The site on this phage head closure protein from Staphylococcus pettenkoferi poses a problem of mixed chemistry. Its strands and loops place positively charged arginine and lysine side chains beside an exposed tryptophan and small nonpolar residues. A 75-residue minibinder has to cover the greasy surface without stranding the nearby charges away from water. Every structure and outcome described here comes from computation, and none from measurement.

Target sequence: MAYHFNNRIEILDIIESDGPEAGMSYEKVVAKPWADIKTLKGSEYIQSDLEVNEEPIRFIIRYRKGITTQQTVRYDGKRYNIKSVANDNGRNHTLTLFATTSE

Starting binder: MKIEELEEIEKILEKIEKEGEENGPKSEKYLDLLYLAVELAWDVSGGELDYDPEKESGESFVERMKKFVAEKKAQ

Here is the predicted structure of the unmutated complex.
């Protein structure tokens, strides 16, 4: 299926402090890839582990290293927590970032 | 910043220019190459080369990428 990488997104690392400042954190933009964006469809996503107030989304980007489930996607003023990263059939062409938000 | 990263941007810019001459800057292939270059330029420049289509045309950003690469190779 053809992808249209025409939506700019930001990949954020969350950086937490230790010591006296424990519990403080900040965000750092580590990449701004272009993405194809797919909202959840199909019955398997509707009835899975999502909370009522969670909105699922998929971000499809060109393959790159360093994308993890500890990172956040910022898109259109919302933050999406990355739940999983799929390397589409292991071919290193694209990554699908399965993400959710409750914002 | 590595010279091979700058050379990679240059190669994409050459393809962009050729596509623009043959099929114009609105062709699907031109835009695909442009978006690839934009993404790479952000990575290589640490965010200094940041494309905002609300503020400039793709053609203008191509010129900024060329200038950036030429300047950095001269260092």
């Amino acid at each position: 299926m053809a992808y249209h990488f025409n939506n700019r997104i930001e990949i954020l690392d969350i950086i937490e402090s230790d010591g006296p400042e424990a519990g403080m954190s900040y965000e750092k933009v580590v990449a701004k890839p272009w993405a194809d964006i797919k909202t959840l469809k199909g019955s398997e996503y509707i009835q899975s582990d999502l909370e009522v107030n969670e909105e699922p989304i998929r971000f499809i980007i060109r393959y790159r290293k360093g994308i993890t489930t500890q990172q956040t996607v910022r898109y259109d003023g919302k933050r999406y927590n990355i739940k999983s990263v799929a390397n589409d059939n292991g071919r290193n062409h694209t990554l699908t970032l399965f993400a959710t938000t409750s914002e | 910043m590595k010279i091979e990263e700058l050379e990679e941007i240059e190669k994409i810019l050459e393809k962009i220019e050729k596509e623009g001459e043959e099929n114009g800057p609105k062709s699907e292939k031109y835009l695909d190459l442009l978006y690839l270059a934009v993404e790479l330029a952000w990575d290589v420049s640490g965010g200094e080369l940041d494309y905002d289509p609300e503020k400039e045309s793709g053609e203008s950003f191509v010129e900024r990428m060329k200038k950036f690469v030429a300047e950095k190779k001269a260092q």

The starting design, our first lead, binds in the model mainly through its second helix. Its Tyr35 and Val38 rest on the target's Trp34, and its Trp42 covers the stretch from Val29 to Lys32. Binder Glu39 pairs with target Arg62, Asp43 with Arg64, and the loop residue Asp50 with Arg8 and Lys32.

## Round 1

E39D, in the binder's second helix, is predicted to be harmful. Glu39 lies against the target's Pro33 and forms a salt bridge with Arg62, whereas the variant cannot be placed reliably on the target. Aspartate keeps the charge but is one carbon shorter, so reach may be the problem. The starting design remains the current lead.

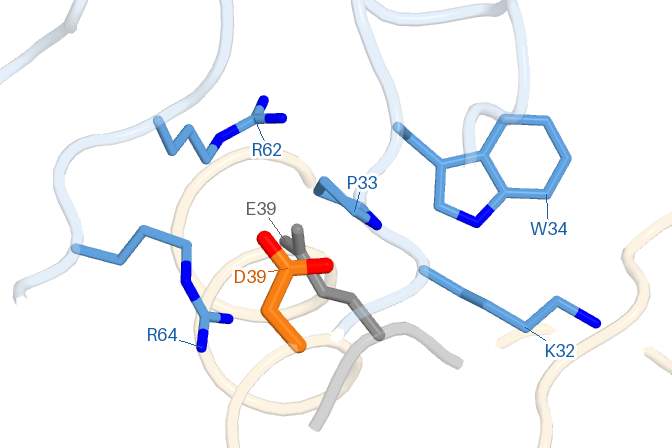
E39D near target Pro33, Trp34 and Arg62, with the old side chain in gray, the new one in orange and target residues in blue. The close-ups each come from a single predicted structure, whose polar contacts are dashed; the text follows the consensus of the predictions, so the two can differ.

## Round 2

With L31K and Y35V together, both in the second helix, the design is expected to be a stronger binder. Neither leucine nor lysine at binder position 31 makes a lasting contact. Val35 keeps the tyrosine's packing and backbone hydrogen bond with target Trp34 but gives up Asn6. Elsewhere, binder Leu36 now packs against Arg62, Glu39 against Trp34 and Asp50 against Lys32. The helix may be seated better, though neither change can be credited alone. Both enter the current lead.

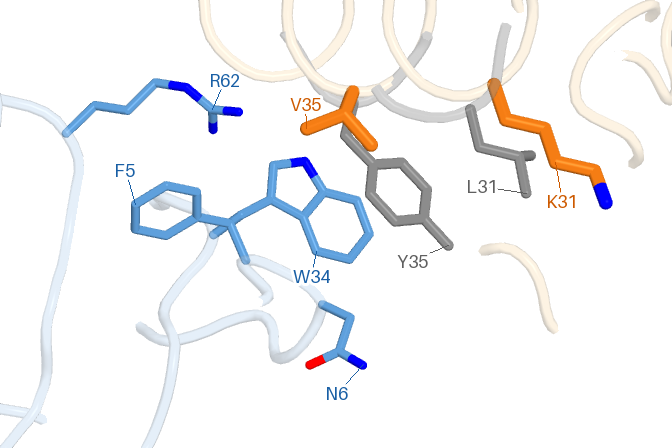
Y35V and L31K with target Phe5, Asn6, Trp34 and Arg62.

## Round 3

E39D, repeated on this new background, is predicted to be very harmful. In the current lead, Glu39 touches target Pro33 and Trp34, hydrogen-bonds to the Trp34 backbone and pairs with Arg62. Aspartate again yields no dependable complex, perhaps because it cannot span these partners, and is dropped.

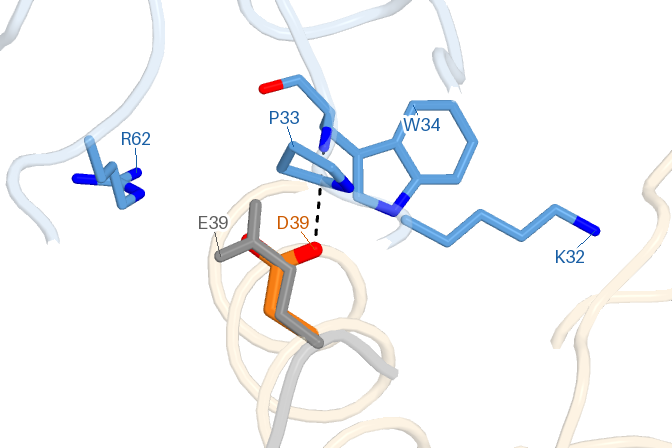
E39D beside target Lys32, Pro33, Trp34 and Arg62.

## Round 4

The L36E variant is expected to be a weaker binder. Leu36, on the second helix, leans against target Arg62. A glutamate could in principle pair with that arginine, but this one finds no stable partner. Nonpolar packing seems more useful here than another charge, and leucine stays.

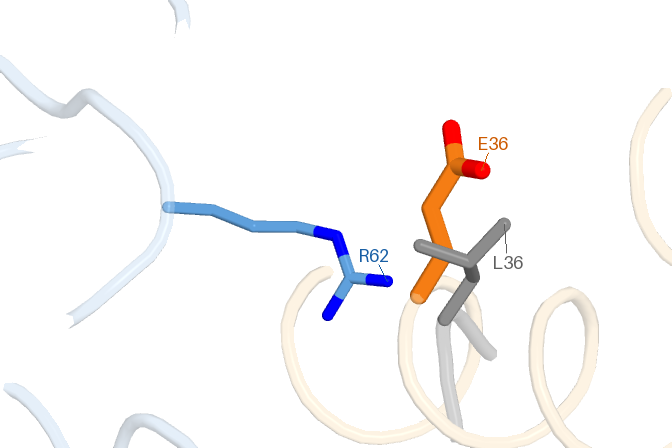
L36E and target Arg62.

## Round 5

Combining V35W and D43W is predicted to be very harmful. Binder Val35 sits on target Trp34 and Asp43 pairs with Arg64, but with tryptophan at both positions the binding mode becomes uncertain. Crowding or the lost charge could be responsible, and this round cannot separate them. Neither change is kept.

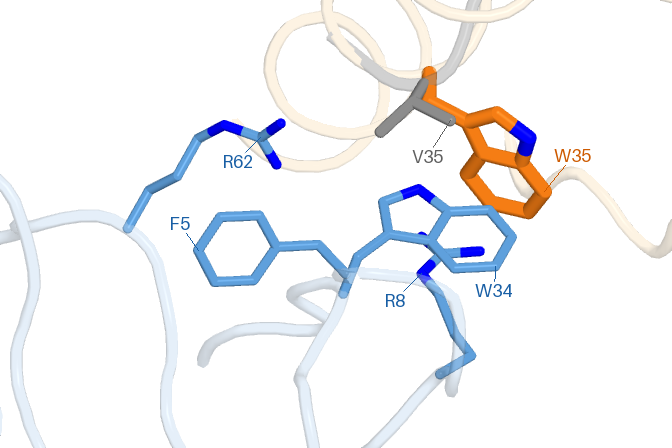
V35W, overlaid on the earlier design's pose, with target Phe5, Arg8, Trp34 and Arg62.

## Round 6

V35L with E39D is expected to give a much weaker binder, and the pair is discarded. Both original residues contact target Trp34, while the variant has no trustworthy placement. E39D alone does comparable damage to this same lead, so we learn little about leucine at position 35.

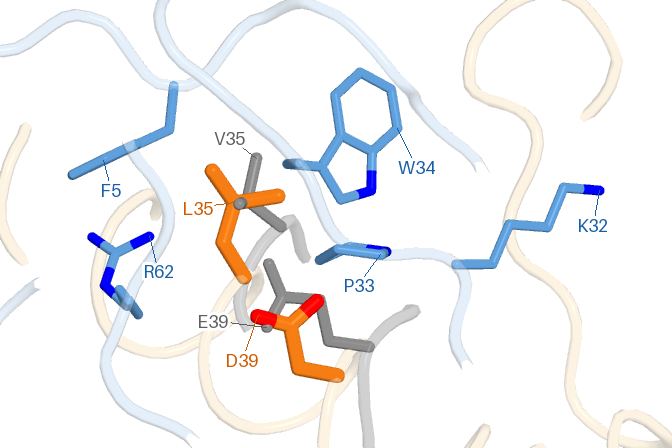
E39D and V35L near target Phe5, Pro33, Trp34 and Arg62.

## Round 7

The change E39M is predicted to be very harmful. Methionine has the length to lie along target Pro33, but no carboxylate for Arg62 or the Trp34 backbone. No convincing complex emerges, suggesting that length alone is insufficient. Glu39 stays.

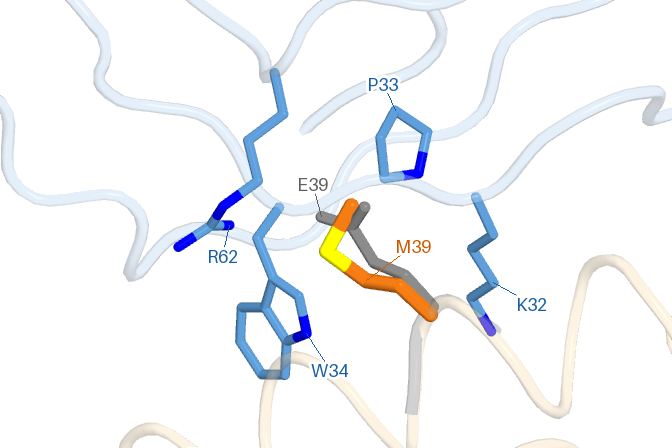
E39M, superimposed on the earlier design's pose, with target Pro33, Trp34 and Arg62.

## Round 8

V38S, also in the second helix, is predicted to be helpful. Valine packs against target Trp34, whereas serine hydrogen-bonds to it. Pro53, in a binder loop, now packs on that tryptophan too, although Val35 loses its backbone hydrogen bond there. A small polar residue plausibly satisfies Trp34 while letting the loop approach. Ser38 joins the current lead.

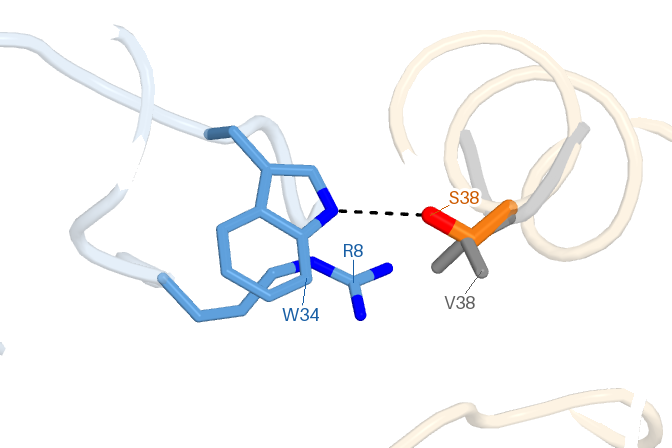
V38S with target Arg8 and Trp34.

## Round 9

Tried again with Ser38 present, E39M is expected to make a much weaker binder. Glutamate's links to target Pro33, Trp34 and Arg62 give way to an uncertain pose. The serine evidently cannot compensate, and the current lead stands.

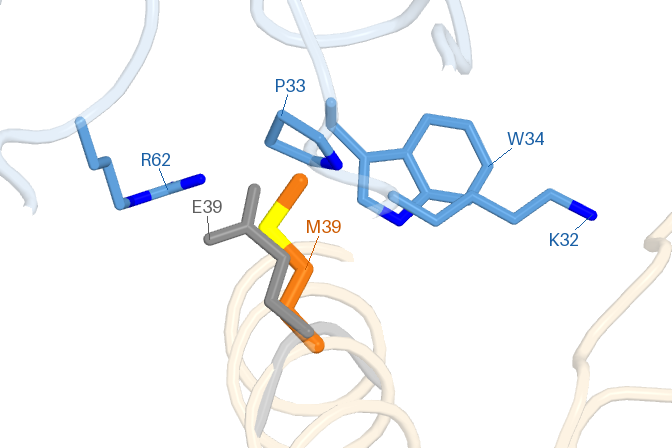
E39M near target Pro33, Trp34 and Arg62, laid over the earlier design's pose.

## Round 10

E39Q is predicted to be very harmful. Glutamine still touches target Pro33, but loses Trp34 and trades the Arg62 salt bridge for a hydrogen bond to that residue's backbone. New contacts from binder Val35 to Phe5 and Asp50 to Arg8 do not make up for it. Since glutamine nearly matches glutamate in shape, the charge itself appears important. The change is rejected.

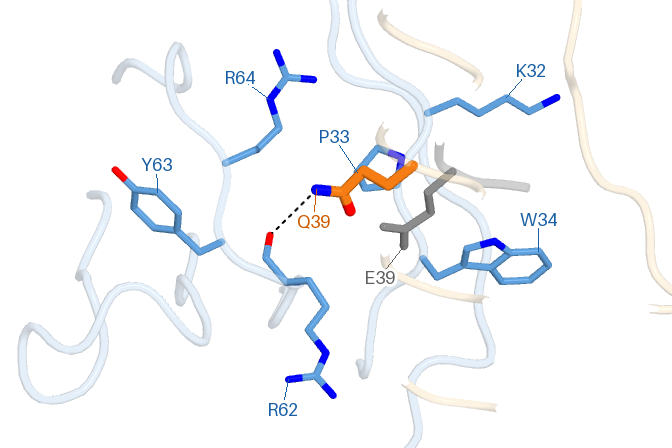
E39Q among target Pro33, Trp34, Arg62, Tyr63 and Arg64.

## Round 11

A design carrying W42D and D50E is expected to be a much weaker binder. Binder Trp42 covers target Val29, Val30, Ala31 and Lys32, and Asp50 pairs with Lys32. The variant settles into no credible pose. A small acid seems ill suited to that largely nonpolar patch, but either change may contribute, and both are dropped.

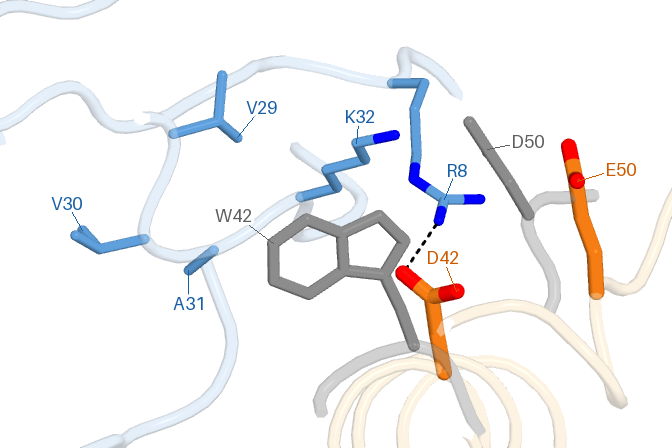
W42D and D50E with target Arg8 and Val29 through Lys32.

## Round 12

For D43E, the change is predicted to be harmful. Either acid at this helix position forms a salt bridge with target Arg64, and binder Asp50 even gains one with Arg8. The contacts do not explain the decline. Asp43 is retained.

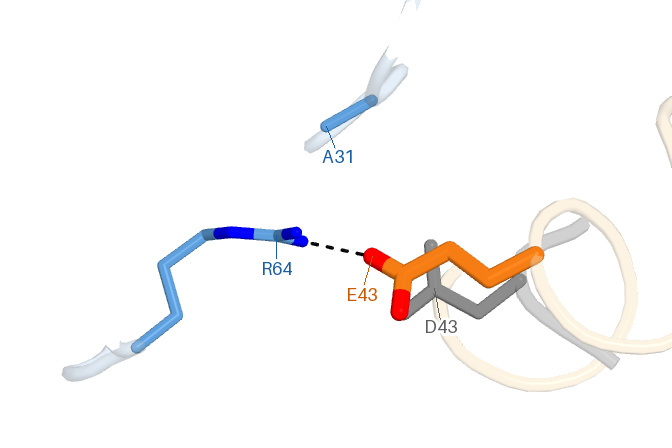
D43E beside target Ala31 and Arg64.

## Round 13

E39F is expected to produce a much weaker binder, with no well-defined placement. A phenyl ring might pack near target Pro33 and Trp34, but it cannot supply glutamate's backbone hydrogen bond or salt bridge to Arg62. That probably accounts for the result, and the current lead is unchanged.

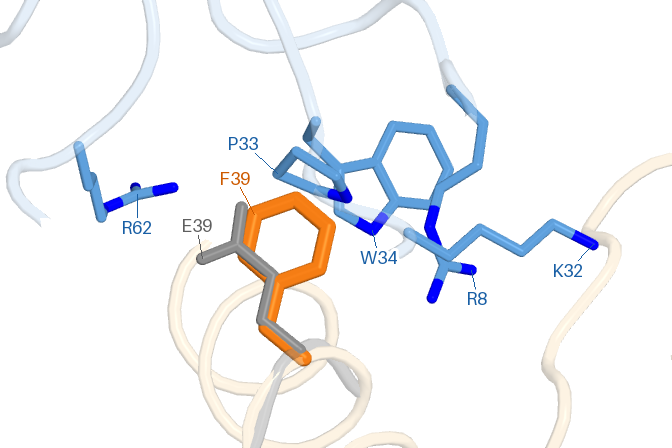
E39F, placed on the earlier design's pose, with target Pro33, Trp34 and Arg62.

## Round 14

V35Y, which restores the starting residue, is predicted to be helpful and is carried forward. Tyrosine packs on target Trp34 as valine does, while binder Lys31 gains a hydrogen bond to Asn6 and Asp50 a salt bridge to Arg8. The larger ring may adjust how the helix sits. This cautions against crediting valine for round 2, although the background now differs by Ser38.

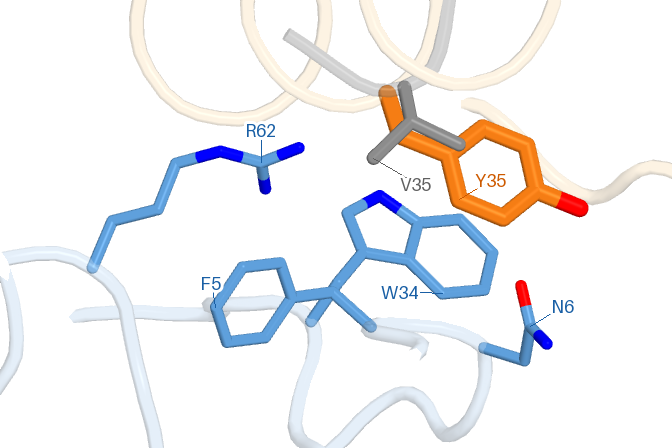
V35Y with target Phe5, Asn6, Trp34 and Arg62.

## Round 15

On its own, D50E is expected to give a weaker binder. Asp50 reaches from its loop to both Arg8 and Lys32 of the target. Glutamate holds only Lys32, and binder Lys31 loses its hydrogen bond to Asn6. The shorter acid may fit the spacing better, and it stays.

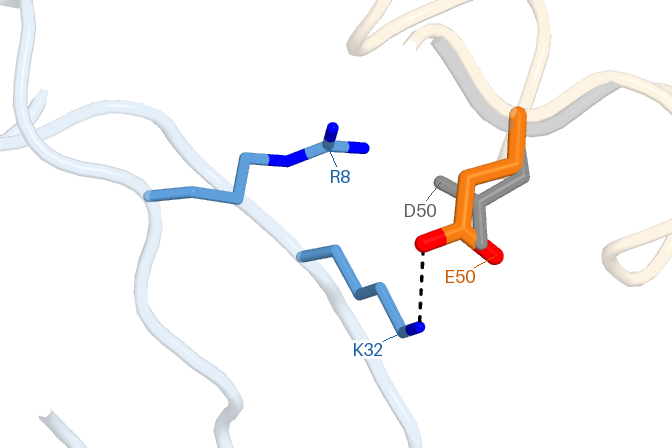
D50E with target Arg8 and Lys32.

## Round 16

W42F is predicted to be harmless, performing about as well as the current lead. Phenylalanine still covers target Val29, Ala31 and Lys32, though it misses Val30, and binder Asp50 lets go of Arg8. A smaller aromatic ring apparently suffices. With no clear gain, Trp42 is kept.

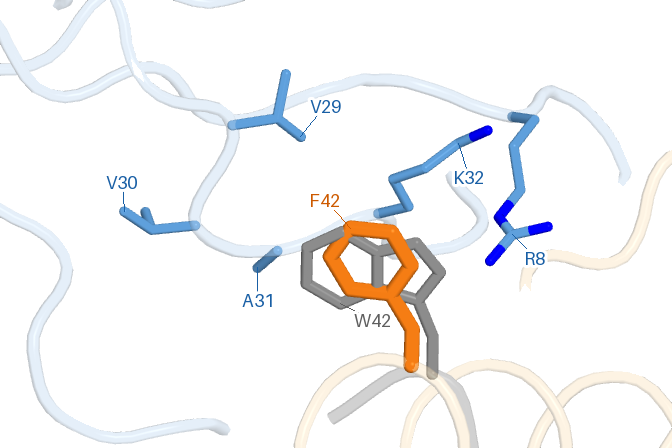
W42F with target Arg8 and Val29 through Lys32.

## Round 17

Together, E39K and P53D are predicted to be very harmful. Lysine puts a positive charge where glutamate pairs with target Arg62, and aspartate replaces the loop proline that rests on Trp34. The resulting pose is unreliable. Repulsion and lost packing are both plausible causes, and neither change is adopted.

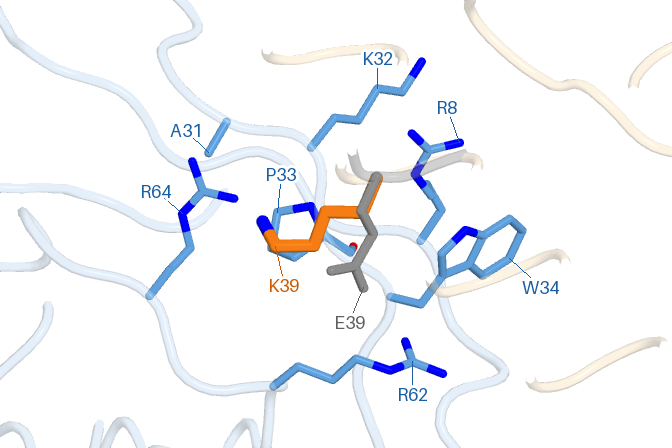
E39K, overlaid on the earlier design's pose, with target Lys32, Pro33, Trp34, Arg62 and Arg64.

## What this target wants

The best design is the lead from round 14, which differs from the start only by L31K and V38S. It is expected to be a much stronger binder, and its interface is modelled with confidence.

Final binder: MKIEELEEIEKILEKIEKEGEENGPKSEKYKDLLYLASELAWDVSGGELDYDPEKESGESFVERMKKFVAEKKAQ

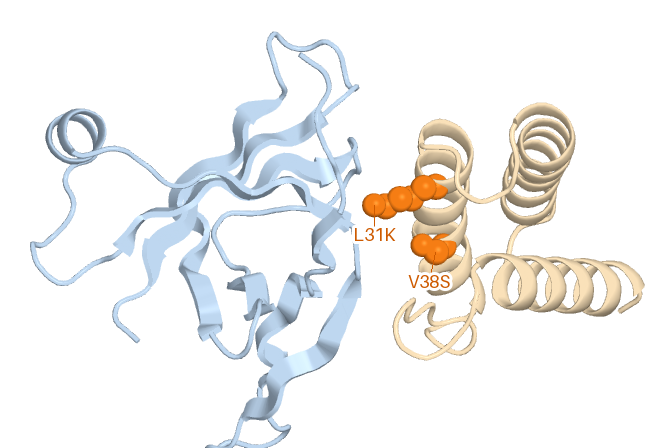
The final complex, with the target in pale blue, the binder in pale orange and side chains that differ from the start as orange spheres.

Above all, the predictions favor glutamate at binder position 39, where both length and negative charge appear necessary to engage the target's Arg62 and Trp34 backbone. Around target Trp34, they favor a small hydrogen-bonding serine at 38 and tyrosine at 35, with Pro53 adding cover. Position 42 suits an aromatic ring, tryptophan or phenylalanine, over Val29 to Lys32. Aspartate is preferred to glutamate at 43, facing Arg64, and at 50, facing Arg8 and Lys32. Leu36 supplies nonpolar packing on Arg62, and Lys31 reaches Asn6, although its contribution is never isolated.

The predictions argue against replacing Glu39, lengthening those aspartates or putting an acid at 36. Even on this positively charged site, an acid seems to help only when its position and reach match its partner.